Minibinder design against ApaG

The target is the Co2+/Mg2+ efflux protein ApaG from a Gammaproteobacteria bacterium. The binding site lies mostly on its strands, with neighbouring loops and a short stretch of helix. The binder is a 76-residue minibinder. All structures and effects on binding described here are computed predictions, not measurements.

Target sequence: MEASEFIKIDVTTSYIREQSDPVCGRYVFSYSIKIRNDGDERVRLLRRYWHIRDEIGKIQEVNGDGVVGQKPVILPKQTFEYTSAAIISTETGTMRGNYEMEYLSGEKFIAPVDPFLLAIPHVTH

Starting binder: MEQLSQKEVNAIIEAIKLAARTGEYEKVFLKALDKLSDEHKNKISAFYEKLKAEGKLNEKEIVDRAFIFIIKNYMV

Here is the predicted structure of the unmutated complex.
Amino acid sequence: MEASEFIKIDVTTSYIREQSDPVCGRYVFSYSIKIRNDGDERVRLLRRYWHIRDEIGKIQEVNGDGVVGQKPVILPKQTFEYTSAAIISTETGTMRGNYEMEYLSGEKFIAPVDPFLLAIPHVTH
Amino acid sequence: MEQLSQKEVNAIIEAIKLAARTGEYEKVFLKALDKLSDEHKNKISAFYEKLKAEGKLNEKEIVDRAFIFIIKNYMV
Repeated sequence: MEASEFIKIDVTTSYIREQSDPVCGRYVFSYSIKIRNDGDERVRLLRRYWHIRDEIGKIQEVNGDGVVGQKPVILPKQTFEYTSAAIISTETGTMRGNYEMEYLSGEKFIAPVDPFLLAIPHVTH
Repeated sequence: MEQLSQKEVNAIIEAIKLAARTGEYEKVFLKALDKLSDEHKNKISAFYEKLKAEGKLNEKEIVDRAFIFIIKNYMV
């Protein structure tokens, strides 16, 4: 079984209206990510990759060390959670990526983050 | 360039919302900067002071641009 199958990733997003300006084409979102280690060995998050695409085809890519300034160790059955933010130029966009992880042995693997939506809340009123 | 810690990210997001709620943009922004590391504070303050020195933007506009600068450079 691939190592990434034991890493379960859940994402929640929120629109930050206070820093957004639709007239100027600025849409700000927070995203909170829960990374659960369902495996039997500790892992360390080493790097992140993000691909962010808005509706007009503008792409942002991020390659960086760690998350929120750290390379967290996630023990078996432990969940690590963090929150950060992203800016796009349209009311909706798609964000996807991965984390590079490491076992204690030094063996590395990729934990993918399935595409998730950045969208202004739908308000019918 | 090193990202904000989780505590720093939380402080910035809270400051964005508090500034909008109170209308005290500069006061709230500067208090949030005091919660950041010296390295982040110095770089962000330099950007902020440059905008103020240009004299073309009001307080709210300067603070909004400073928050966007923080998100773009230290949070994604």

The site combines nonpolar target residues (V62, V68, A85, A86, I87) with polar and charged ones (E18, Q19, R26, R48). In the starting design, binder Q3, in the opening loop, reaches target R48 and V68. In the binder's first helix, Q6 lies against target V68, Y82 and T83, while I16, K17 and A20 meet target E18. The fourth helix spans target Q19, R26, A85 and I87, and the tail hydrogen-bonds through its backbone to target S84 and R48. Each step is made on, and compared with, the template, meaning the best design so far.

Step 1 changes F to P at position 67, and the variant scores far below the template. Binder F67, in the fourth helix, rests against target Q19, whereas the proline variant cannot be placed reliably on the target. Proline lacks the backbone NH that a helix needs, so it may distort the helix as well as removing the ring.

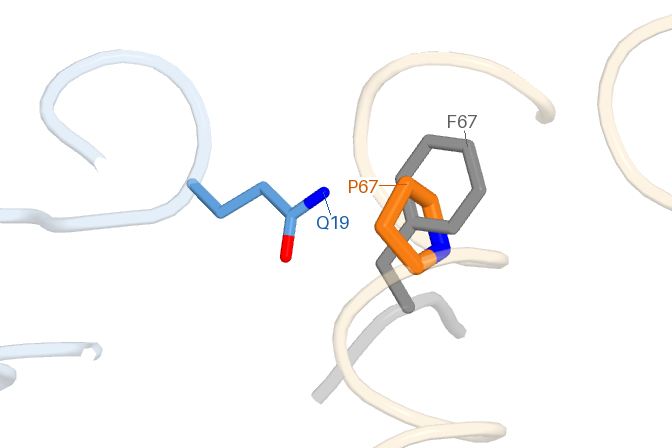
F to P at position 67 beside target Q19, with the old side chain in gray, the new one in orange and the target in blue. In every panel, a dashed line is a polar contact in that particular model; the text follows the consensus of the predictions, so the two can differ.

Step 2 combines F to Q at position 67, I to M at position 68 and K to I at position 72. The modelled interaction gets much weaker. All three sit in the fourth helix. Binder Q67 still touches target Q19 and binder I72 still touches target I87, while M68 keeps target R26 and I87 but loses Q19. Binder D64 even gains a salt bridge to target R26, so the contacts do not readily explain so large a drop.

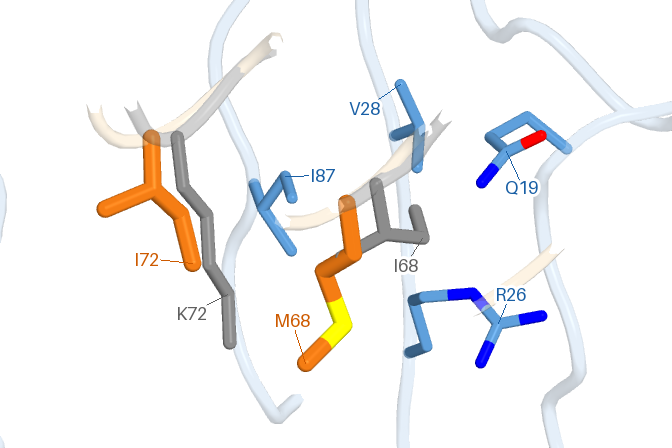
I to M at position 68 and K to I at position 72, with target Q19, R26, V28 and I87.

Step 3, with E to D at position 2, L to F at position 4 and Q to V at position 6, is predicted to be deleterious. The two loop positions have little contact with the target before or after. Binder V6 stays against target V68 and Y82 but loses the glutamine's contact with T83, including a hydrogen bond to its backbone. That loss is a plausible cause, though this step does not isolate it.

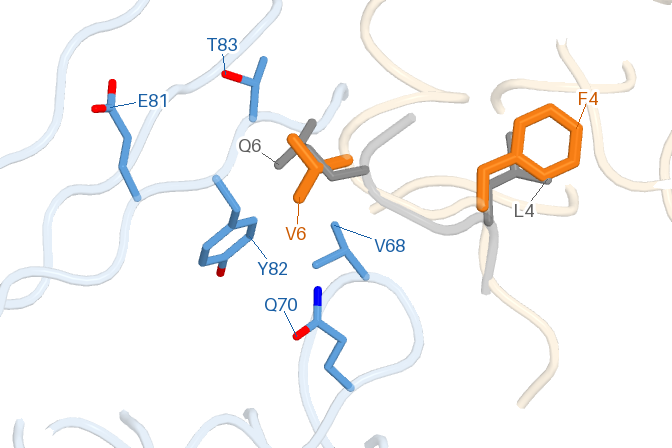
Q to V at position 6 and L to F at position 4, with target V68, Y82 and T83.

Step 4 introduces Q to R at position 3, I to K at position 16 and K to R at position 72, and the variant is predicted to bind much more weakly. Binder Q3 hydrogen-bonds to target R48 and the backbone of V68; R3 loses both bonds and brings a positive charge close to R48. Binder K16 bonds to the backbone of target E18, while binder D64 and F67 lose their contacts with target Q19. Binder R72 stays on target I87. Charge repulsion and the disturbance around Q19 may both contribute.

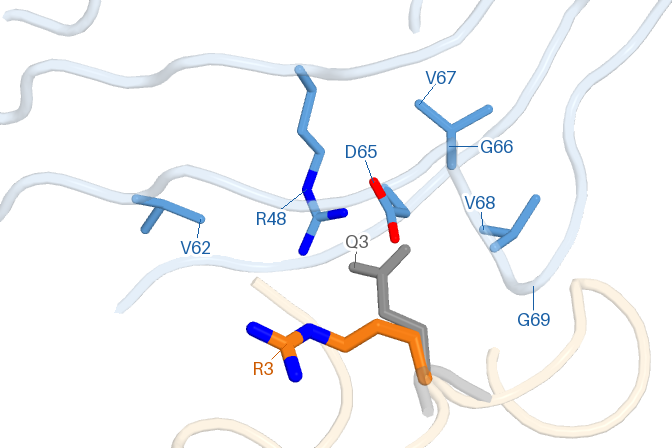
Q to R at position 3, with target R48, D65 and V68.

Step 5 is I to R at position 16 alone, which scores far below the template. Binder I16 nestles against target E18 and Q19. Arginine keeps both contacts and adds a hydrogen bond to the E18 backbone, but binder D64 loses its backbone hydrogen bond to Q19, as in the lysine-containing variant. A long, positive side chain seems to unsettle this region despite the nearby glutamate.

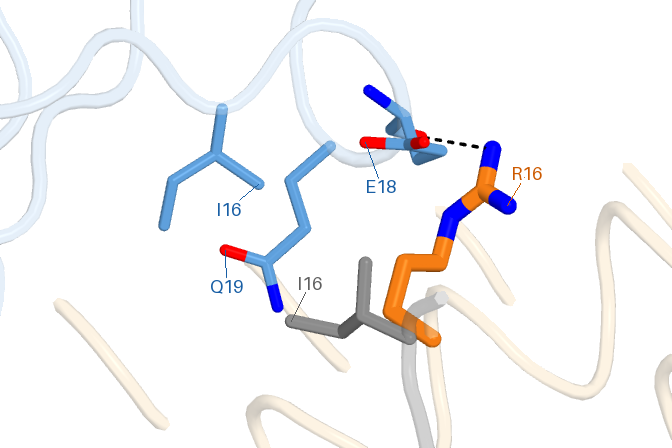
I to R at binder position 16, with target I16, E18 and Q19.

In step 6, the changes are Q to F at position 6, F to S at position 67 and M to R at position 75. Together they are predicted to be strongly deleterious. In the template, these positions meet target T83, Q19 and S84 from the first helix, fourth helix and tail respectively. The variant has no dependable bound arrangement, so the loss cannot be traced to one change.

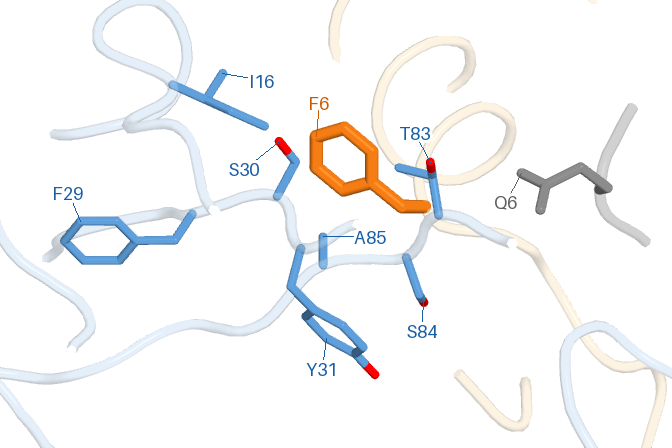
Q to F at position 6, with the variant laid onto the template's pose and target Y31, T83, S84 and A85 among the residues drawn.

Step 7 makes Q to R at position 3, Q to Y at position 6 and I to H at position 16, and the modelled interaction becomes far weaker. The binder's placement is now uncertain, leaving no new contacts to interpret. The changes remove both glutamines that hydrogen-bond around target R48 and T83, and put a polar ring where isoleucine meets target E18 and Q19.

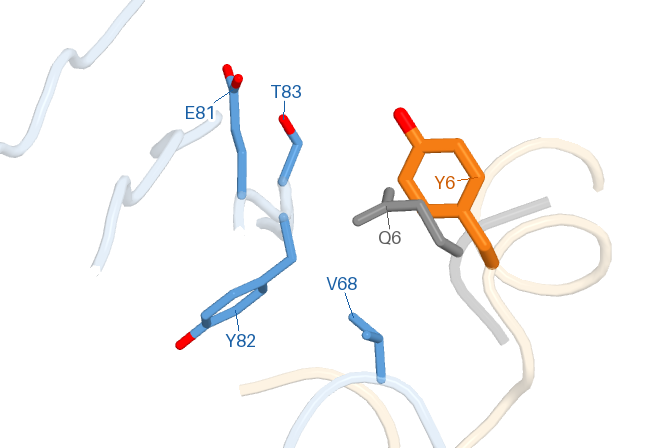
Q to Y at position 6, with target V68, E81, Y82 and T83.

With Q to L at position 6, I to L at position 16 and I to M at position 68, step 8 scores far below the template. The last two changes look conservative, but both replace side chains touching target Q19, and leucine at position 6 cannot make the side-chain hydrogen bond to target T83. No reliable complex emerges to show which matters most.

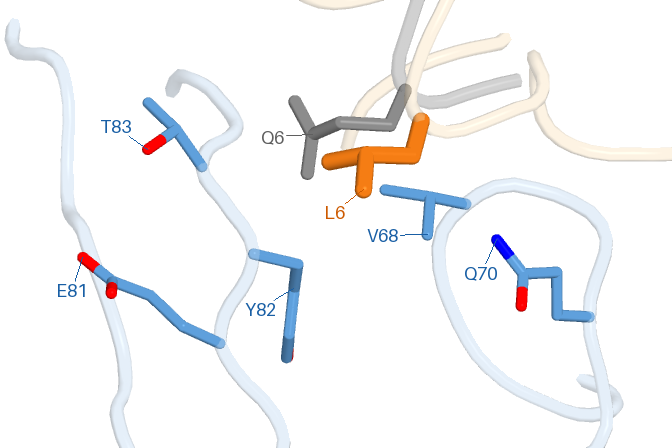
Q to L at position 6, with target V68, Q70, Y82 and T83.

Step 9 brings together Q to E at position 6, I to L at position 16 and K to E at position 17. This variant is predicted to bind far more weakly, and its position on the target is unresolved. Charged glutamate cannot donate a hydrogen bond as binder Q6 can, and binder E17 would put a negative charge near target E18. Both explanations remain conjecture.

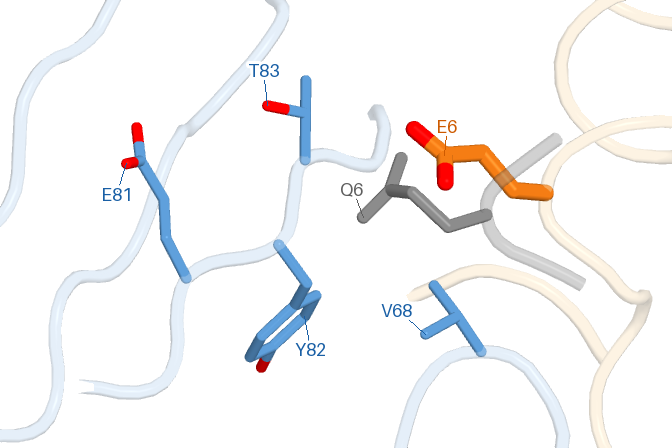
Q to E at position 6, with target V68, E81, Y82 and T83.

Step 10 takes Q to L at position 6 by itself, and the modelled interaction gets weaker. Like valine, leucine keeps target V68 and Y82 but gives up T83 and the hydrogen bond to its backbone. A new contact between binder M75 and target S84 does not compensate. This suggests that the glutamine amide supplies something nonpolar bulk cannot.

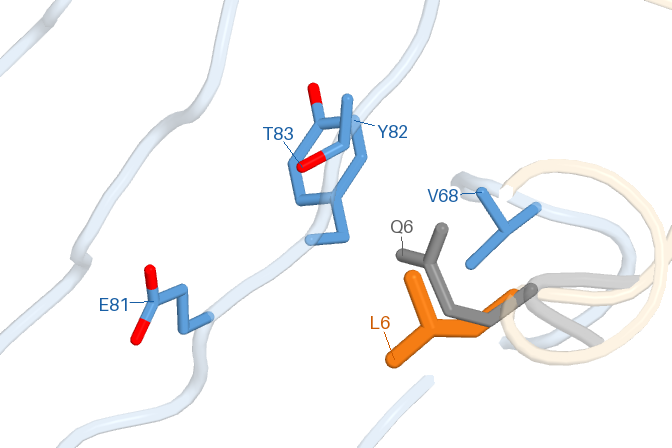
Q to L at position 6, with target V68, E81, Y82 and T83.

Step 11, I to V at position 71, scores below the template. Both side chains reach from the fourth helix to target A85 and I87. No contact partner is lost, but valine is one carbon smaller and probably covers this nonpolar patch less fully.

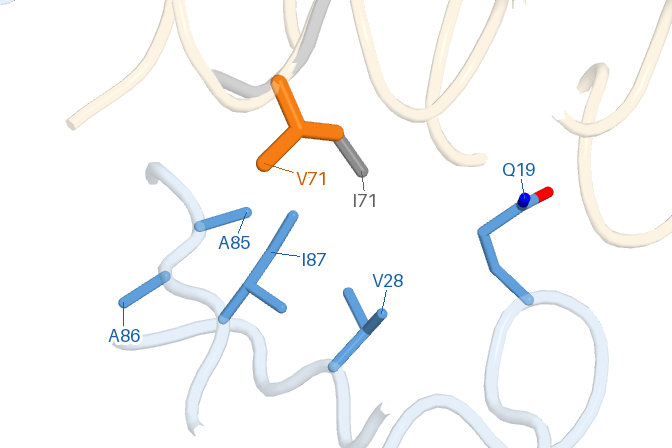
I to V at position 71, with target V28, A85, A86 and I87.

Step 12 changes L to R at position 4 and is predicted to be strongly deleterious. Either residue in this binder loop only grazes target V68 and G69. Elsewhere, binder V9 gains contact with target S84, and the backbone of binder V76 bonds to target Y31. These contacts do not account for the result.

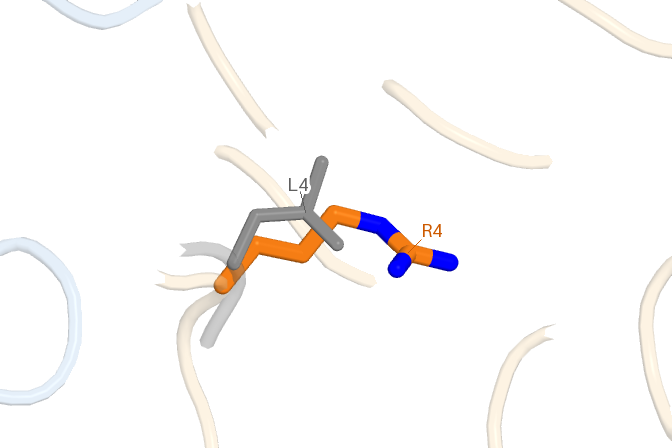
L to R at position 4, with no target residue near enough to be drawn.

Step 13 combines Q to D at position 3, L to F at position 4 and R to K at position 65. The variant is predicted to bind more tightly and becomes the template, carrying all three changes forward. Binder D3 trades the glutamine's contacts with target R48 and V68 for a salt bridge to R48. Binder F4 only brushes the target, position 65 in the fourth helix has no lasting contact either way, and binder V76 loses target A86. Charge pairing is the likeliest explanation and fits the poor showing of variants with arginine at position 3, but no variant tests D3 alone.

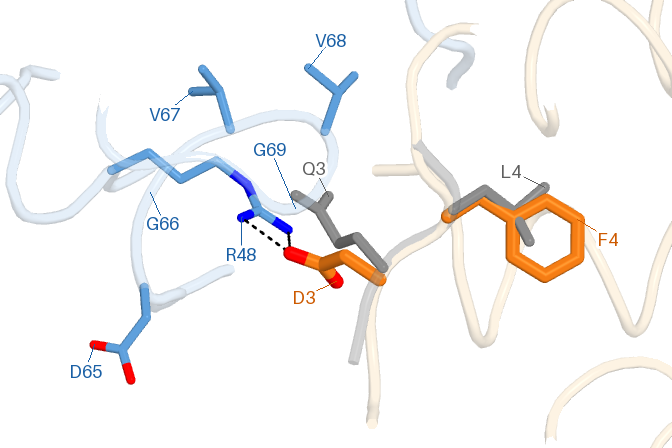
Q to D at position 3 and L to F at position 4, with target R48, V68 and G69.

Step 14, K to E at position 43, is predicted to be neutral, and the template keeps its lysine. This position in the third helix makes no lasting contact with the target in either form, which probably explains why reversing its charge matters so little.

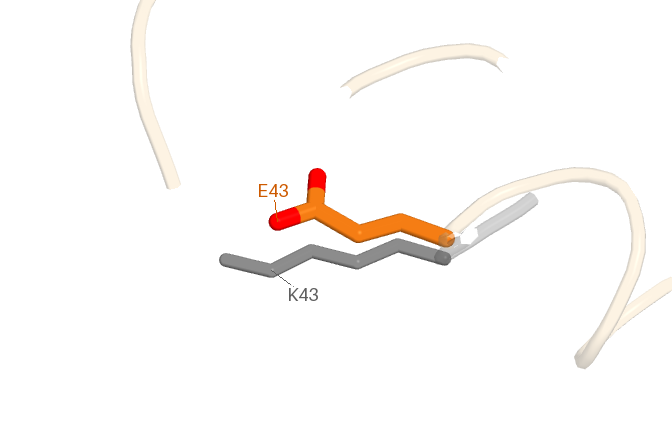
K to E at position 43, with no target residue near enough to be drawn.

Step 15 makes K to A at position 17, D to E at position 64 and I to V at position 68, and scores far below the template. Binder A17 loses a marginal contact with target E18, while binder E64 preserves the backbone hydrogen bond to target Q19. Binder V68 keeps target R26 but no longer reaches Q19 or I87. That lost packing may matter, although the three changes cannot be separated.

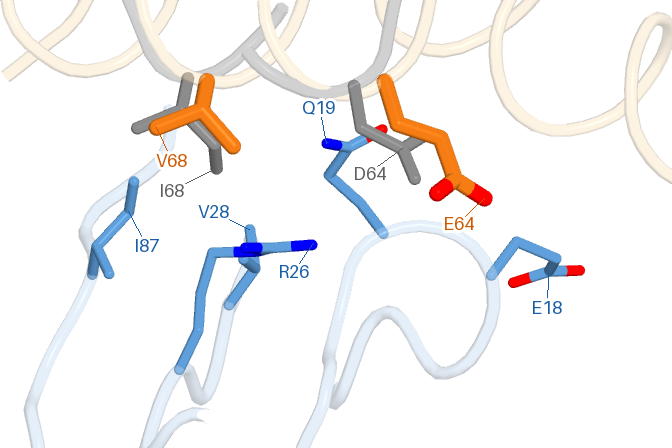
I to V at position 68 and D to E at position 64, with target E18, Q19, R26 and I87.

Step 16 changes I to T at position 68. The modelled interaction gets stronger, and this variant becomes the template. Isoleucine lies against target Q19, R26 and I87; threonine keeps R26, gives up I87 and hydrogen-bonds to Q19. One helical turn away, binder D64 gains a further hydrogen bond to Q19 and a salt bridge to R26. Threonine is about the size of valine, but its hydroxyl can pair with the target's amide, and the resulting polar network appears to outweigh the lost nonpolar contact.

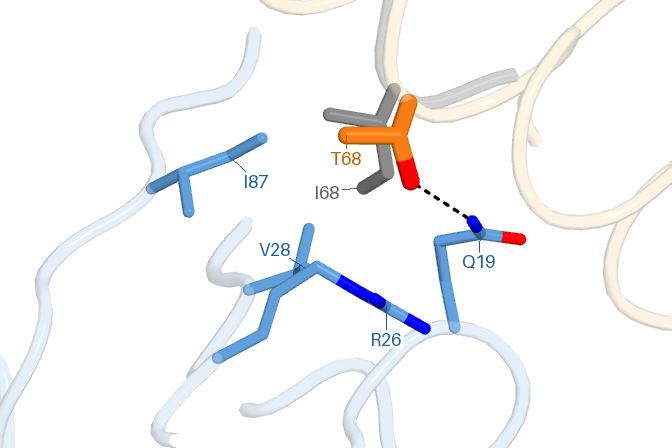
I to T at position 68, with target Q19, R26, V28 and I87.

In step 17, F to A at position 4, S to L at position 5 and K to N at position 17 give a variant predicted to bind much more weakly. In the template these residues only skim the target, near V68, G69 and E18, yet the variant has no well-defined placement. Such light contacts do not explain the loss; an effect on the binder's own shape is possible.

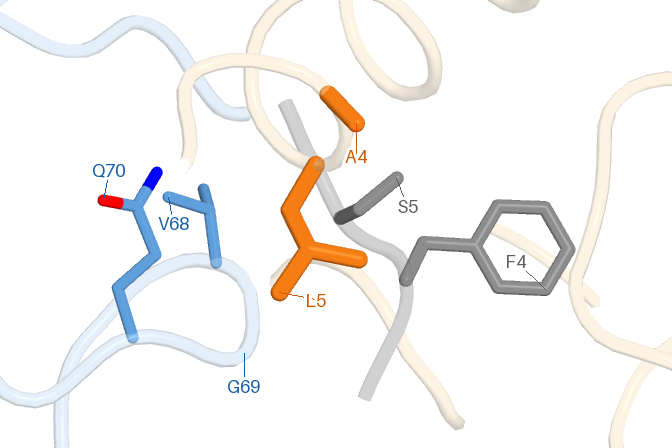
S to L at position 5 and F to A at position 4, with target V68, G69 and Q70.

Step 18, I to A at position 16, is predicted to be strongly deleterious. Alanine still touches target Q19 but no longer reaches E18, and binder D64 and T68 lose their hydrogen bonds to Q19. New contacts from binder T68 to target I87 and from binder V76 to target A85 and A86 do not make up the difference. The isoleucine's bulk may hold Q19 where the fourth helix can bond to it.

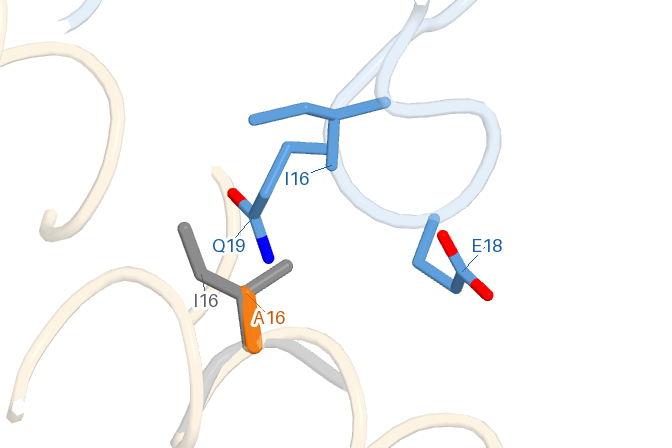
I to A at binder position 16, with target I16, E18 and Q19.

Step 19 changes I to L at position 16 and scores below the template. Leucine touches target Q19 and bonds to it through the backbone, but loses target E18. Binder T68 switches its hydrogen bond from Q19 to target R26, binder D64 loses its backbone bond to Q19, and binder K72 leaves target I87. Since leucine and isoleucine are the same size, branching appears to matter too.

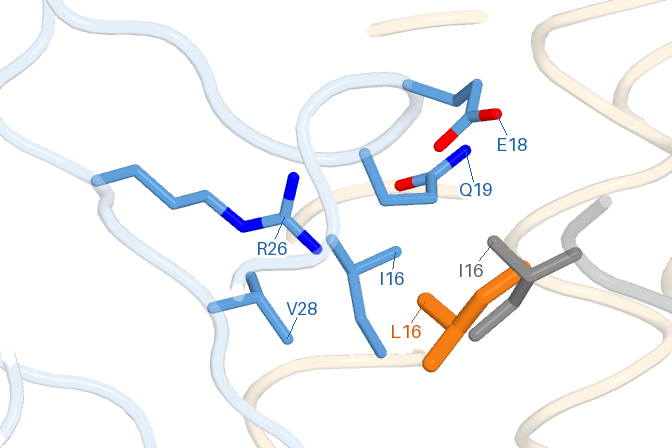
I to L at binder position 16, with target I16, E18, Q19 and R26.

The best design overall is the one from step 16, which scores far above the starting binder and has a confidently predicted interface. It carries Q to D at position 3, L to F at position 4, R to K at position 65 and I to T at position 68.

Final binder: MEDFSQKEVNAIIEAIKLAARTGEYEKVFLKALDKLSDEHKNKISAFYEKLKAEGKLNEKEIVDKAFTFIIKNYMV

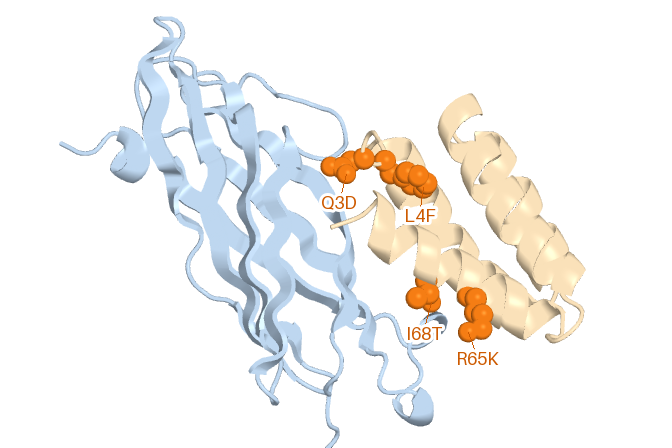
The whole final complex, with the target in pale blue, the binder in pale orange and the side chains that differ from the start as orange spheres.

Against ApaG, the predictions favor a polar network around target Q19 and R26, supplied by an acidic residue at binder position 64 and a small hydroxyl side chain at 68, with I16 and F67 lying against Q19. Isoleucine is preferred at position 16 over alanine, leucine and arginine. The predictions also favor glutamine at binder position 6 to bond with the backbone of target T83, and isoleucine over valine at 71 to cover target A85 and I87. Aspartate at binder position 3 appears to suit target R48, though that evidence comes from a combined change.

The predictions argue against proline in the fourth helix, purely nonpolar replacements at position 6, arginine at position 4 and probably a positive charge facing target R48. They also discourage trading away the hydrogen bonds from binder positions 64 and 68 to target Q19, even when a change adds contacts elsewhere.